Scientist: A tryptophan on a helix stands out at this site on our target, an NADPH-dependent FMN reductase from Gracilibacillus.

The target sequence is MIMNNQSFIDELLENKEYTTEPHTTWSKKIEALDGFIFVTPEYNNNIPSGLKDHIDYLGSEWHHKAAGIVSYGSTLGIAASLALRTTLANLKIAAVEPQGAFSLFNDFEHIAIFKPMEVHHKRLEELIDDVVAWSTALQSIRKSQVLA

The starting nanobody is QVQLQESGGGLVQAGGSLRLSCAASGGTFGLVYMAWFRQAPGKAREFAAGIFISLGLTDYEDSVKGRFTISRDNAKNTMYLQMNSLKPEDTAVYYCAAAQFVLLGLRRSPENYDYWGKGTQVTVSS

Here is the predicted structure of the unmutated complex.
């Protein structure tokens, strides 16, 4: 399955209020959030094209917010995580340092058994704590820009 | 283009069980998360259950937790919803949905999902 920018745009523009409402709703949902946690696999050393399309469809809705990244793949999804960090930086998103990185081979077995490793819990807790802290801090920047 | 086809809906007495299926076709390579949403008459479409395709992690709305079980057969590209101990308030159209990524805080929001089935009716009689 491949979803490109043209196919996504055609689906949104296909006749009716639906074309307008889904785009407006996505924009409103992102704009209302102070921070994000992206959960993504790695394909060809990068994020999936569908994720990139969703990111690129908006602009200022992303600005001055915090994000965390959870990646997974046979090599922990590290290349996708690094690529995503560069995209988020361009959108003025503060990507926090802690991240989740899961191997489909090792961590999938543990997760499927419902016995997550203790180290993954600590990493995810640090990720969540930092996203909350940075999201809260960045609120003041966005509030001053509304007055400008 | 991904296509999602639900089946398994119908009429069932309260306390009964149904198993819904959602077959995915049309290039499912990039999908990472699938979910069941439901829409009761006069209400908004609401999340019921979801599953990470590769990770197998599941998420359930509180009202169905313990009664519904989501699962996936990756070889068949098919997601299932086993619904046990059904109640009249479970009456709704059930929609299969699929996403190419997850914003974790929006995993229960319809806007995170790129593809939708046409829905299958579940009616639970009292």
């Amino acid at each position: 399955m491949i979803m490109n920018n043209q196919s996504f745009i055609d689906e949104l523009l296909e006749n009716k209020e639906y074309t307008t409402e889904p785009h407006t709703t996505w924009s409103k949902k992102i704009e209302a959030l102070d921070g994000f946690i992206f959960v993504t696999p790695e394909y060809n050393n990068n994020i999936p094209s569908g994720l990139k399309d969703h990111i690129d469809y908006l602009g200022s809705e992303w600005h001055h917010k915090a994000a965390g990244i959870v990646s997974y793949g046979s090599t922990l999804g590290i290349a996708a995580s690094l690529a995503l960090r560069t995209t988020l930086a361009n959108l003025k998103i503060a990507a926090v340092e802690p991240q989740g990185a899961f191997s489909l081979f090792n961590d999938f077995e543990h997760i499927a058994i419902f016995k997550p490793m203790e180290v993954h819990h600590k990493r995810l807790e640090e990720l969540i704590d930092d996203v909350v802290a940075w999201s809260t801090a960045l609120q003041s920047i966005r509030k001053s820009q509304v007055l400008a | 283009q991904v296509q999602l086809q639900e089946s398994g809906g119908g009429l069932v007495q309260a306390g009964g069980s149904l198993r819904l299926s959602c077959a995915a076709s049309g290039g499912t390579f990039g999908l990472v998360y699938m979910a069941w949403f439901r829409q009761a008459p006069g209400k908004a479409r609401e999340f019921a259950a979801g599953i990470f395709i590769s990770l197998g992690l599941t998420d359930y709305e509180d009202s169905v937790k313990g009664r519904f079980t989501i699962s996936r057969d990756n070889a068949k590209n098919t997601m299932y919803l086993q619904m046990n101990s059904l109640k009249p308030e479970d009456t709704a159209v059930y929609y299969c949905a699929a996403a190419q990524f997850v914003l974790l805080g929006l995993r229960r929001s319809p806007e995170n999902y790129d593809y939708w089935g046409k829905g299958t009716q579940v009616t639970v009689s009292s």

How do they meet?

Colleague: The structures and binding effects are all computed, so treat them as plausible estimates rather than measurements. Numbering runs sequentially along each chain, without an antibody scheme. That tryptophan is target Trp26, and the binder's CDR3 loop rests Phe101, Leu103 and Leu106 against it. Binder Val102 and Leu104 form backbone hydrogen bonds with Val39 and Ile37 of a target strand. CDR1 meets target Pro41 and Tyr43, while CDR2 meets target Val39 and Tyr72.

Scientist: The first round is p.Leu106Ala, in CDR3, where the leucine lies against target Trp26 and Leu33. What happens?

Colleague: Predicted binding is weaker, so the starting design stays. The variant has no reliable placement on the target. Alanine is probably too short to cover those two hydrophobic residues.

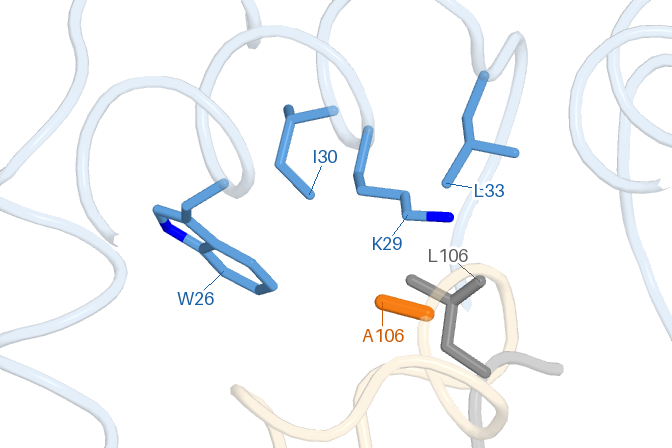
The p.Leu106Ala swap beside target Trp26 and Leu33, with the old side chain gray, the new one orange and target residues blue. Each close-up shows one of several predicted models, with close polar atoms joined by dashes; a bond that most other predictions lack is treated as absent in the text.

Scientist: What about p.Leu103Ile? This CDR3 leucine touches target Trp26 and Phe38.

Colleague: It is a better predicted binder and becomes the best design so far. The pose shifts, and isoleucine keeps both contacts while adding target Phe36. The two side chains are equal in size, so branching nearer the backbone may simply fit this aromatic cluster better.

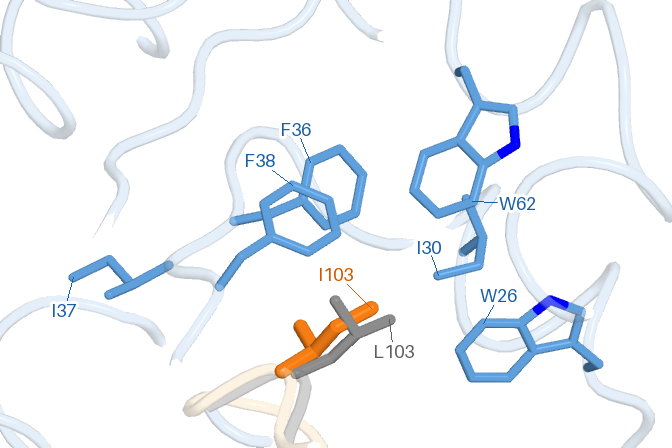
The p.Leu103Ile swap among target Trp26, Phe36 and Phe38, with the old binder overlaid on the new pose.

Scientist: Next is p.Gly30Trp/p.Ile103Gly. Gly30 in CDR1 has a backbone hydrogen bond to target Tyr43, and binder Ile103 sits in that cluster.

Colleague: The calculation strongly disfavors the pair, and no dependable pose emerges. Glycine likely leaves a hollow among the aromatic rings, though a bulky tryptophan could also disturb CDR1. Neither swap is kept.

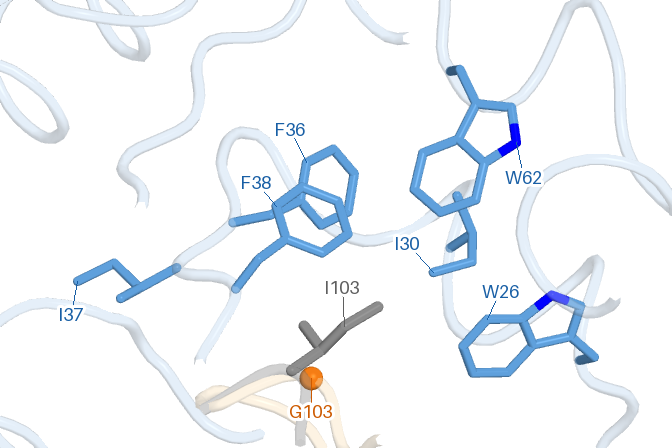
The p.Ile103Gly swap near target Trp26, Phe36 and Phe38, overlaid on the earlier pose.

Scientist: And p.Thr58Ser/p.Arg107Phe? Neither Thr58 in CDR2 nor Arg107 in CDR3 touches the target consistently.

Colleague: Predicted binding is much weaker, with the placement uncertain, so both are dropped. The contacts don't explain this. One of the original residues might support the shape of its loop.

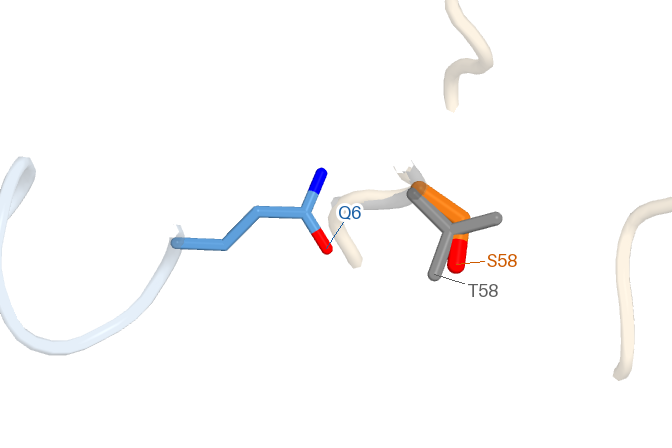
The p.Thr58Ser swap near target Gln6, overlaid on the earlier pose.

Scientist: How does p.Leu31Arg fare? That CDR1 leucine only grazes target Tyr43.

Colleague: It is superior by the score and is carried forward. The arginine finds no steady partner, but the pose moves. Binder Gln100 gains a hydrogen bond to the backbone of target Gly50. Binder Glu111 gains a salt bridge to target Lys29 and a backbone hydrogen bond to target His54, while binder Phe101 leaves target Trp26. The benefit seems indirect, coming from how CDR3 settles.

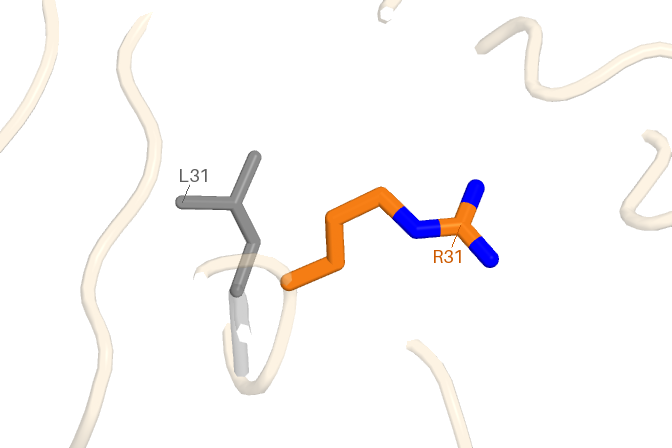
The p.Leu31Arg swap, with no target residue near enough to draw.

Scientist: Then comes p.Gln100Tyr/p.Ile103Lys. Binder Gln100 has that new hydrogen bond and touches target Pro48, while binder Ile103 meets the aromatic cluster.

Colleague: This is a far poorer predicted binder, without a trustworthy pose, and it is set aside. Burying lysine's charge among aromatic rings is probably costly, and tyrosine may lose the hydrogen bond. The round cannot separate the two.

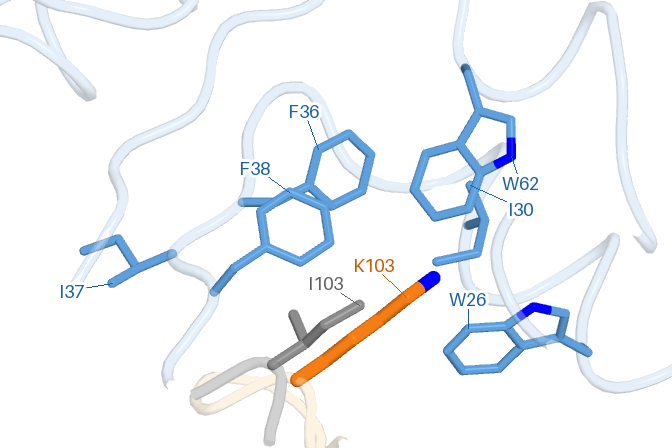
The p.Ile103Lys swap near target Trp26, Phe36 and Phe38, overlaid on the earlier pose.

Scientist: What of p.Gly105Lys? This CDR3 glycine has no lasting contact with the target.

Colleague: It is heavily disfavored by the calculation, and the best design so far stands. No clear pose results, and there is no lost contact to blame. Glycine permits backbone angles that other residues resist, so the loop may be sensitive here.

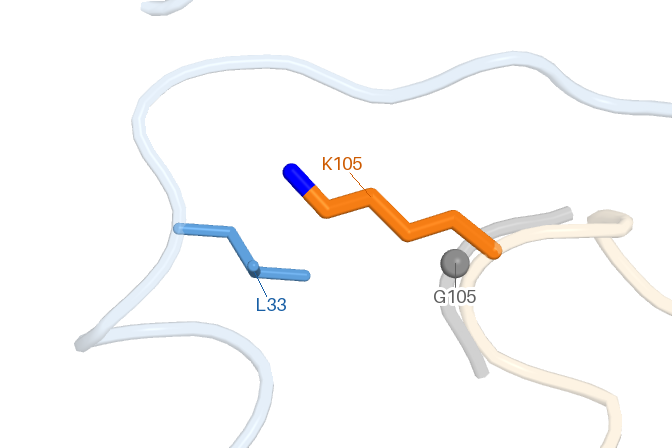
The p.Gly105Lys swap beside target Leu33, overlaid on the earlier pose.

Scientist: Now p.Phe101Ile, in CDR3. The ring rests on target Gly50, Leu51 and His54.

Colleague: Predicted binding is far weaker, so phenylalanine stays. The variant cannot be placed with confidence. Isoleucine is also hydrophobic, which suggests that this stretch of helix calls for the reach and flat face of a ring.

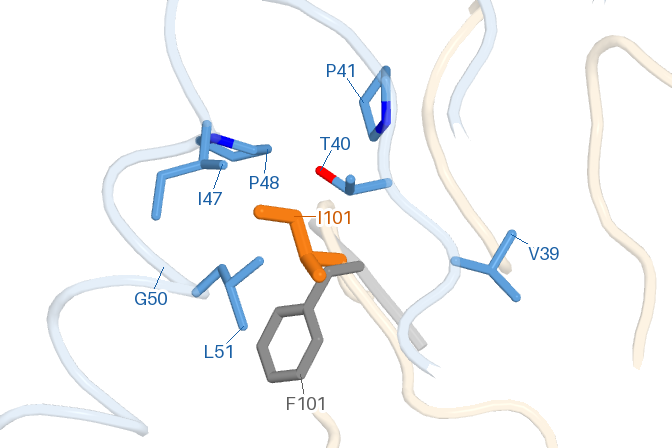
The p.Phe101Ile swap near target Thr40, Gly50 and Leu51, overlaid on the earlier pose.

Scientist: Take p.Leu57Arg/p.Leu104Ile. Leu57 in CDR2 has no steady contact. Leu104 in CDR3 touches target Ile37 and Val39 and pairs its backbone with the former.

Colleague: The pair is inferior by the score and is not kept. The pose shifts, yet isoleucine retains the same contacts and arginine gains none. Those contacts leave the decline unexplained, and either swap could be responsible.

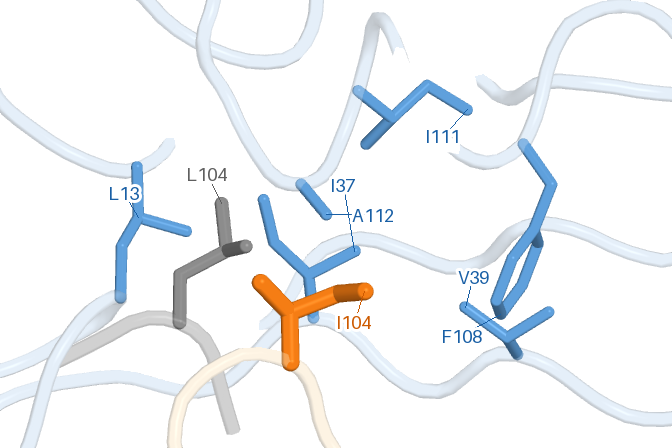
The p.Leu104Ile swap beside target Leu13, Ile37 and Val39.

Scientist: What about p.Phe101Leu/p.Asn112Ser? Binder Phe101 lies on target Gly50, Leu51 and His54, and Asn112 in CDR3 brushes the same histidine.

Colleague: That gives a much poorer predicted binder with no settled pose, so both are discarded. Leucine, like isoleucine, may be unable to stand in for the ring, although the serine could contribute.

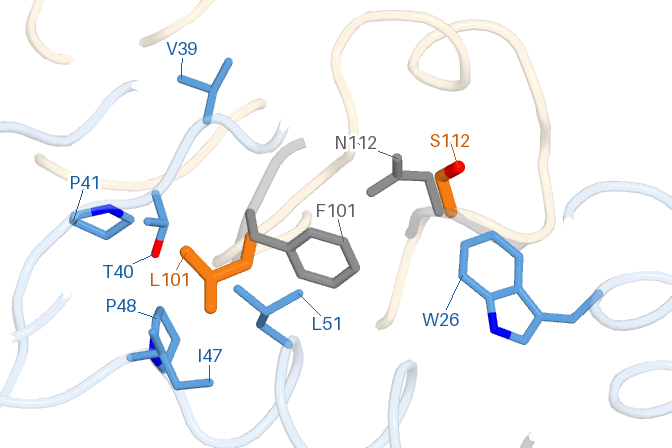
The p.Phe101Leu/p.Asn112Ser swaps near target Trp26, Val39 and Leu51, overlaid on the earlier pose.

Scientist: And p.Phe29Leu/p.Phe101Lys? Phe29 in CDR1 leans on target Tyr43 and makes a backbone hydrogen bond to it. Binder Phe101 has those same helix contacts.

Colleague: It is far inferior by the score, its placement is unreliable, and neither swap survives. A flexible, charged lysine probably suits the surface around target Leu51 poorly, but losing the CDR1 ring may matter too.

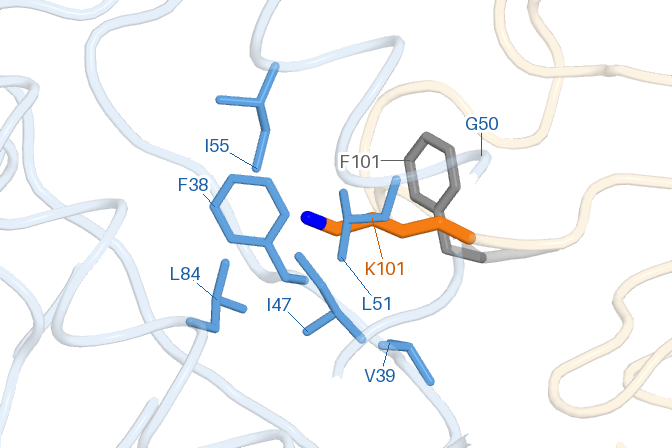
The p.Phe101Lys swap near target Phe38, Gly50 and Leu51, overlaid on the earlier pose.

Scientist: Next is p.Gly105Lys/p.Asn112Leu, both in CDR3. The glycine has no steady partner, and the asparagine just reaches target His54.

Colleague: Predicted binding is stronger, making this the best design so far. Binder Lys105 lies against target Leu33, binder Leu112 skims target Trp26 and His54, and binder Leu55 picks up target Ile111. The lysine alone is heavily disfavored in the same background, so the leucine makes the difference, perhaps by steadying the loop so that lysine's hydrocarbon stem can pack. Whether that leucine helps by itself is untested.

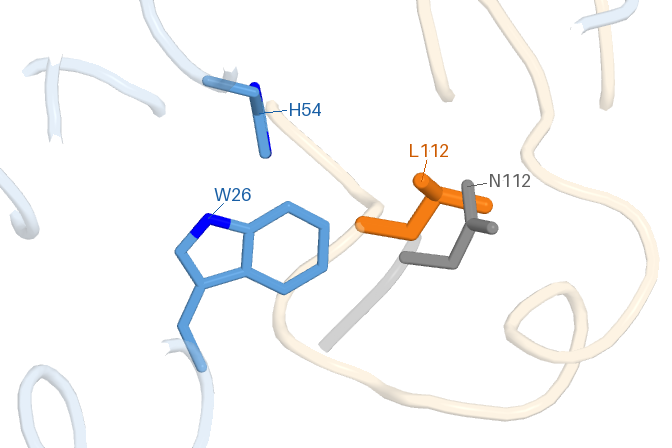
The p.Asn112Leu swap beside target Trp26 and His54.

Scientist: How about p.Val32Ile/p.Leu55Met? Val32 in CDR1 touches target Pro41, and Leu55 in CDR2 touches target Phe108 and Ile111.

Colleague: Predicted binding is essentially unchanged, and the pair is not adopted. Isoleucine adds target Tyr72, while methionine trades target Ile111 for that same tyrosine. These conservative swaps seem to rearrange the packing without improving it.

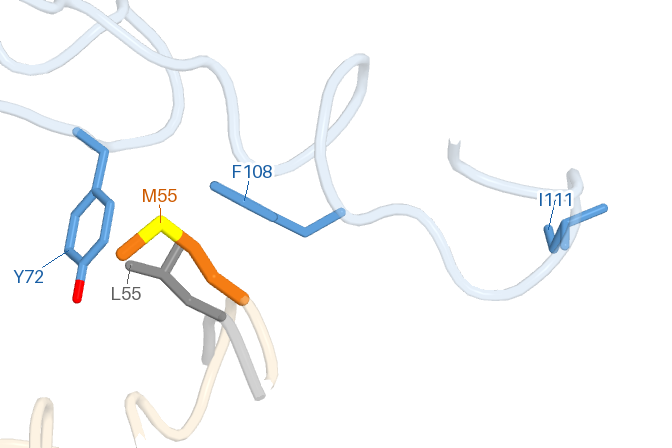
The p.Leu55Met swap among target Tyr72, Phe108 and Ile111.

Scientist: What does p.Ile103Asp do? The CDR3 isoleucine still meets target Trp26, Phe36 and Phe38.

Colleague: The calculation disfavors it by a wide margin and yields no convincing pose, so isoleucine remains. Aspartate would probably have to shed its water in a hydrophobic pocket that offers its charge little in return.

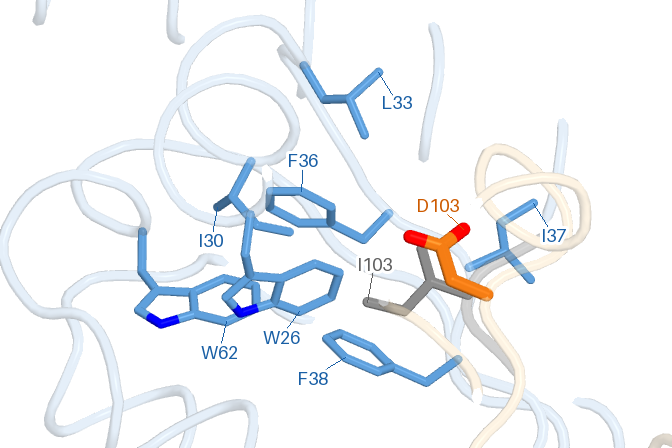
The p.Ile103Asp swap near target Trp26, Phe36 and Phe38, overlaid on the earlier pose.

Scientist: Consider p.Val32Leu/p.Leu57Trp. Binder Val32 rests on target Pro41, and binder Leu57 now lightly touches target Ile111.

Colleague: The calculation favors this pair, and both are carried forward. In a shifted pose, the tryptophan spreads across target Asn5, Phe8, Ile9 and Phe102, while binder Leu32 only grazes target Tyr43. Binder Arg31 now lies along target Pro41 and Tyr43 and hydrogen-bonds to the backbone of target Glu42. Binder Phe29, Ser54 and Leu55 lose their packing against target Tyr43, Phe108 and Ile111, respectively. A broad ring covering a mostly hydrophobic patch is a plausible reason, but neither swap is tested alone.

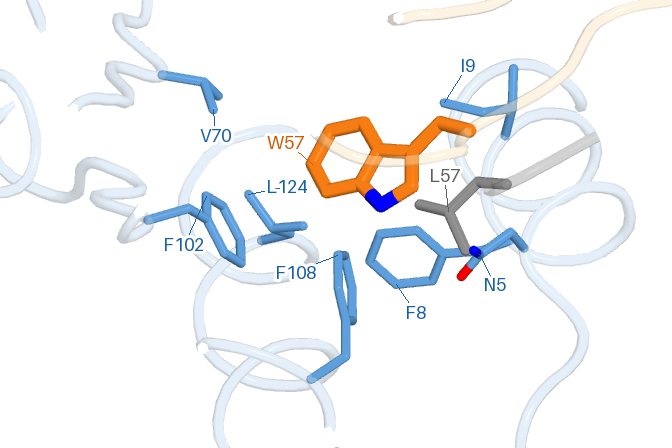
The p.Leu57Trp swap among target Asn5, Phe8, Ile9 and Phe102.

Scientist: What happens with p.Ile103Ala, where CDR3 faces target Trp26, Phe36 and Phe38?

Colleague: It is a far poorer predicted binder and is dropped. No firm placement emerges. Alanine carries no charge, but its single methyl group probably cannot fill the space between the rings.

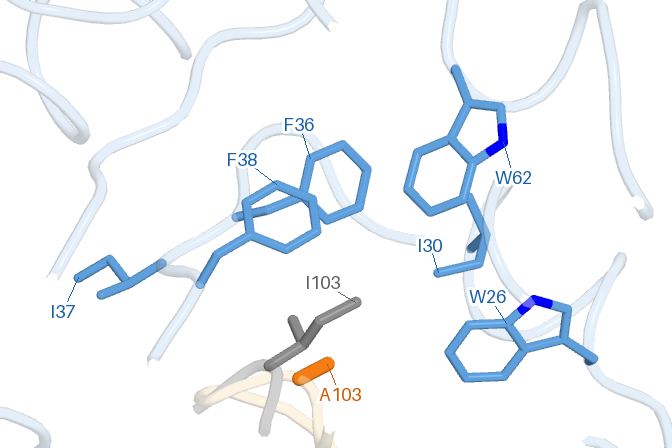
The p.Ile103Ala swap near target Trp26, Phe36 and Phe38, overlaid on the earlier pose.

Scientist: And p.Arg31Leu? Besides its contacts with target Pro41, Glu42 and Tyr43, this CDR1 arginine has a backbone hydrogen bond to target Tyr72.

Colleague: Predicted binding is weaker, so arginine is retained. Leucine makes only glancing contact with target Tyr43, and the pose moves. Binder Leu32 gains target Val39 and Pro41, and binder Glu111 gains target Thr25. However, binder Phe52 loses target Tyr72, and binder Trp57 loses target Asn5 and Phe8. Arginine's long stem and polar tip may hold an orientation that also suits CDR2.

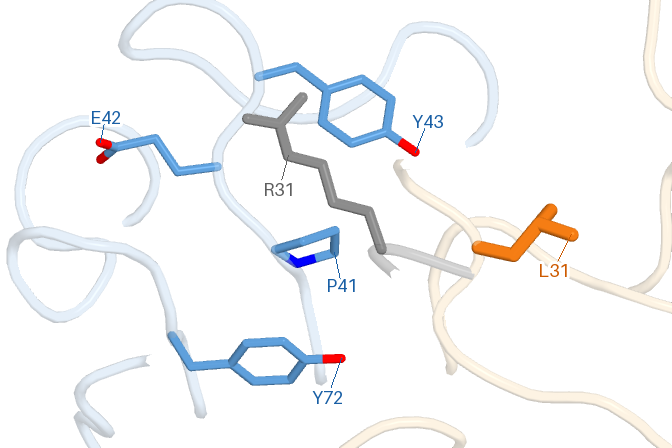
The p.Arg31Leu swap beside target Pro41, Glu42, Tyr43 and Tyr72.

Scientist: How does p.Gly56Asn/p.Phe101Ala do? Gly56 in CDR2 has a backbone hydrogen bond to target Asn5, and binder Phe101 touches target Thr40, Gly50, Leu51 and His54.

Colleague: The calculation sharply disfavors it, and neither swap is kept. The pose is uncertain. Removing the ring likely leaves a gap against the helix, though asparagine might also strain CDR2.

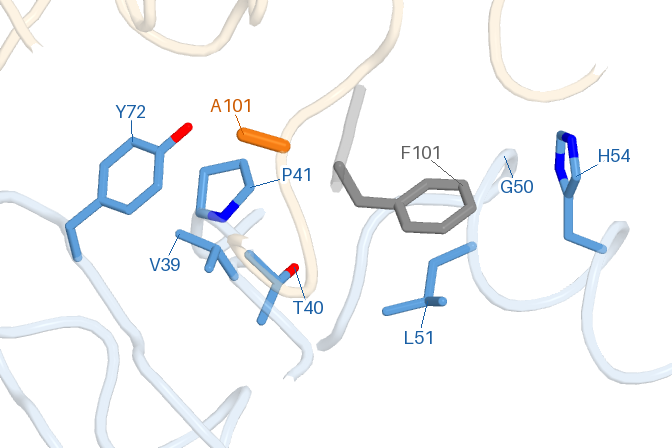
The p.Phe101Ala swap near target Thr40, Gly50, Leu51 and His54, overlaid on the earlier pose.

Scientist: Which design is best overall?

Colleague: The one carrying p.Leu31Arg/p.Val32Leu/p.Leu57Trp/p.Leu103Ile/p.Gly105Lys/p.Asn112Leu. Its predicted binding is far stronger than the starting design's, and its interface is modelled with confidence.

Its sequence is QVQLQESGGGLVQAGGSLRLSCAASGGTFGRLYMAWFRQAPGKAREFAAGIFISLGWTDYEDSVKGRFTISRDNAKNTMYLQMNSLKPEDTAVYYCAAAQFVILKLRRSPELYDYWGKGTQVTVSS

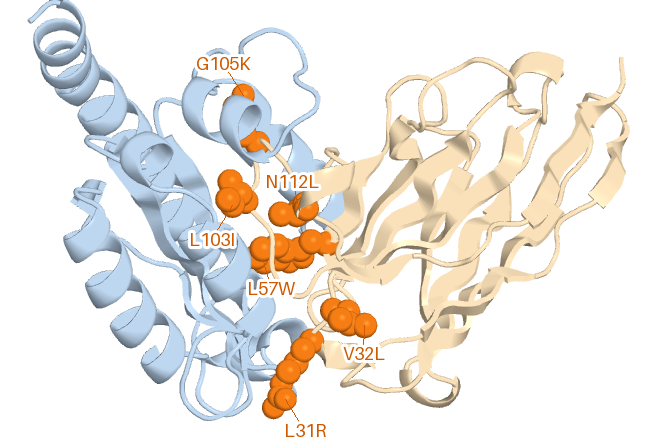
The final complex, with the target pale blue, the binder pale orange and side chains that differ from the start as orange spheres.

Scientist: So what does this target want from a binder?

Colleague: The predictions favor a CDR3 that pairs its backbone with the target strand at binder positions 102 and 104, surrounded by well-fitted hydrophobic side chains. These are binder Phe101 against the helix bearing target Leu51, binder Ile103 among target Trp26, Phe36 and Phe38, and binder Leu106 over target Trp26 and Leu33. Binder Gln100 and Glu111 add polar contacts. In CDR1 they prefer Arg31, along target Pro41 to Tyr43. Binder Trp57 with Leu32, and Lys105 with Leu112, are favored as pairs.

They argue against tiny or charged residues at binder position 103, losing the ring at 101, trimming 106 to alanine, and placing lysine at 105 without leucine at 112.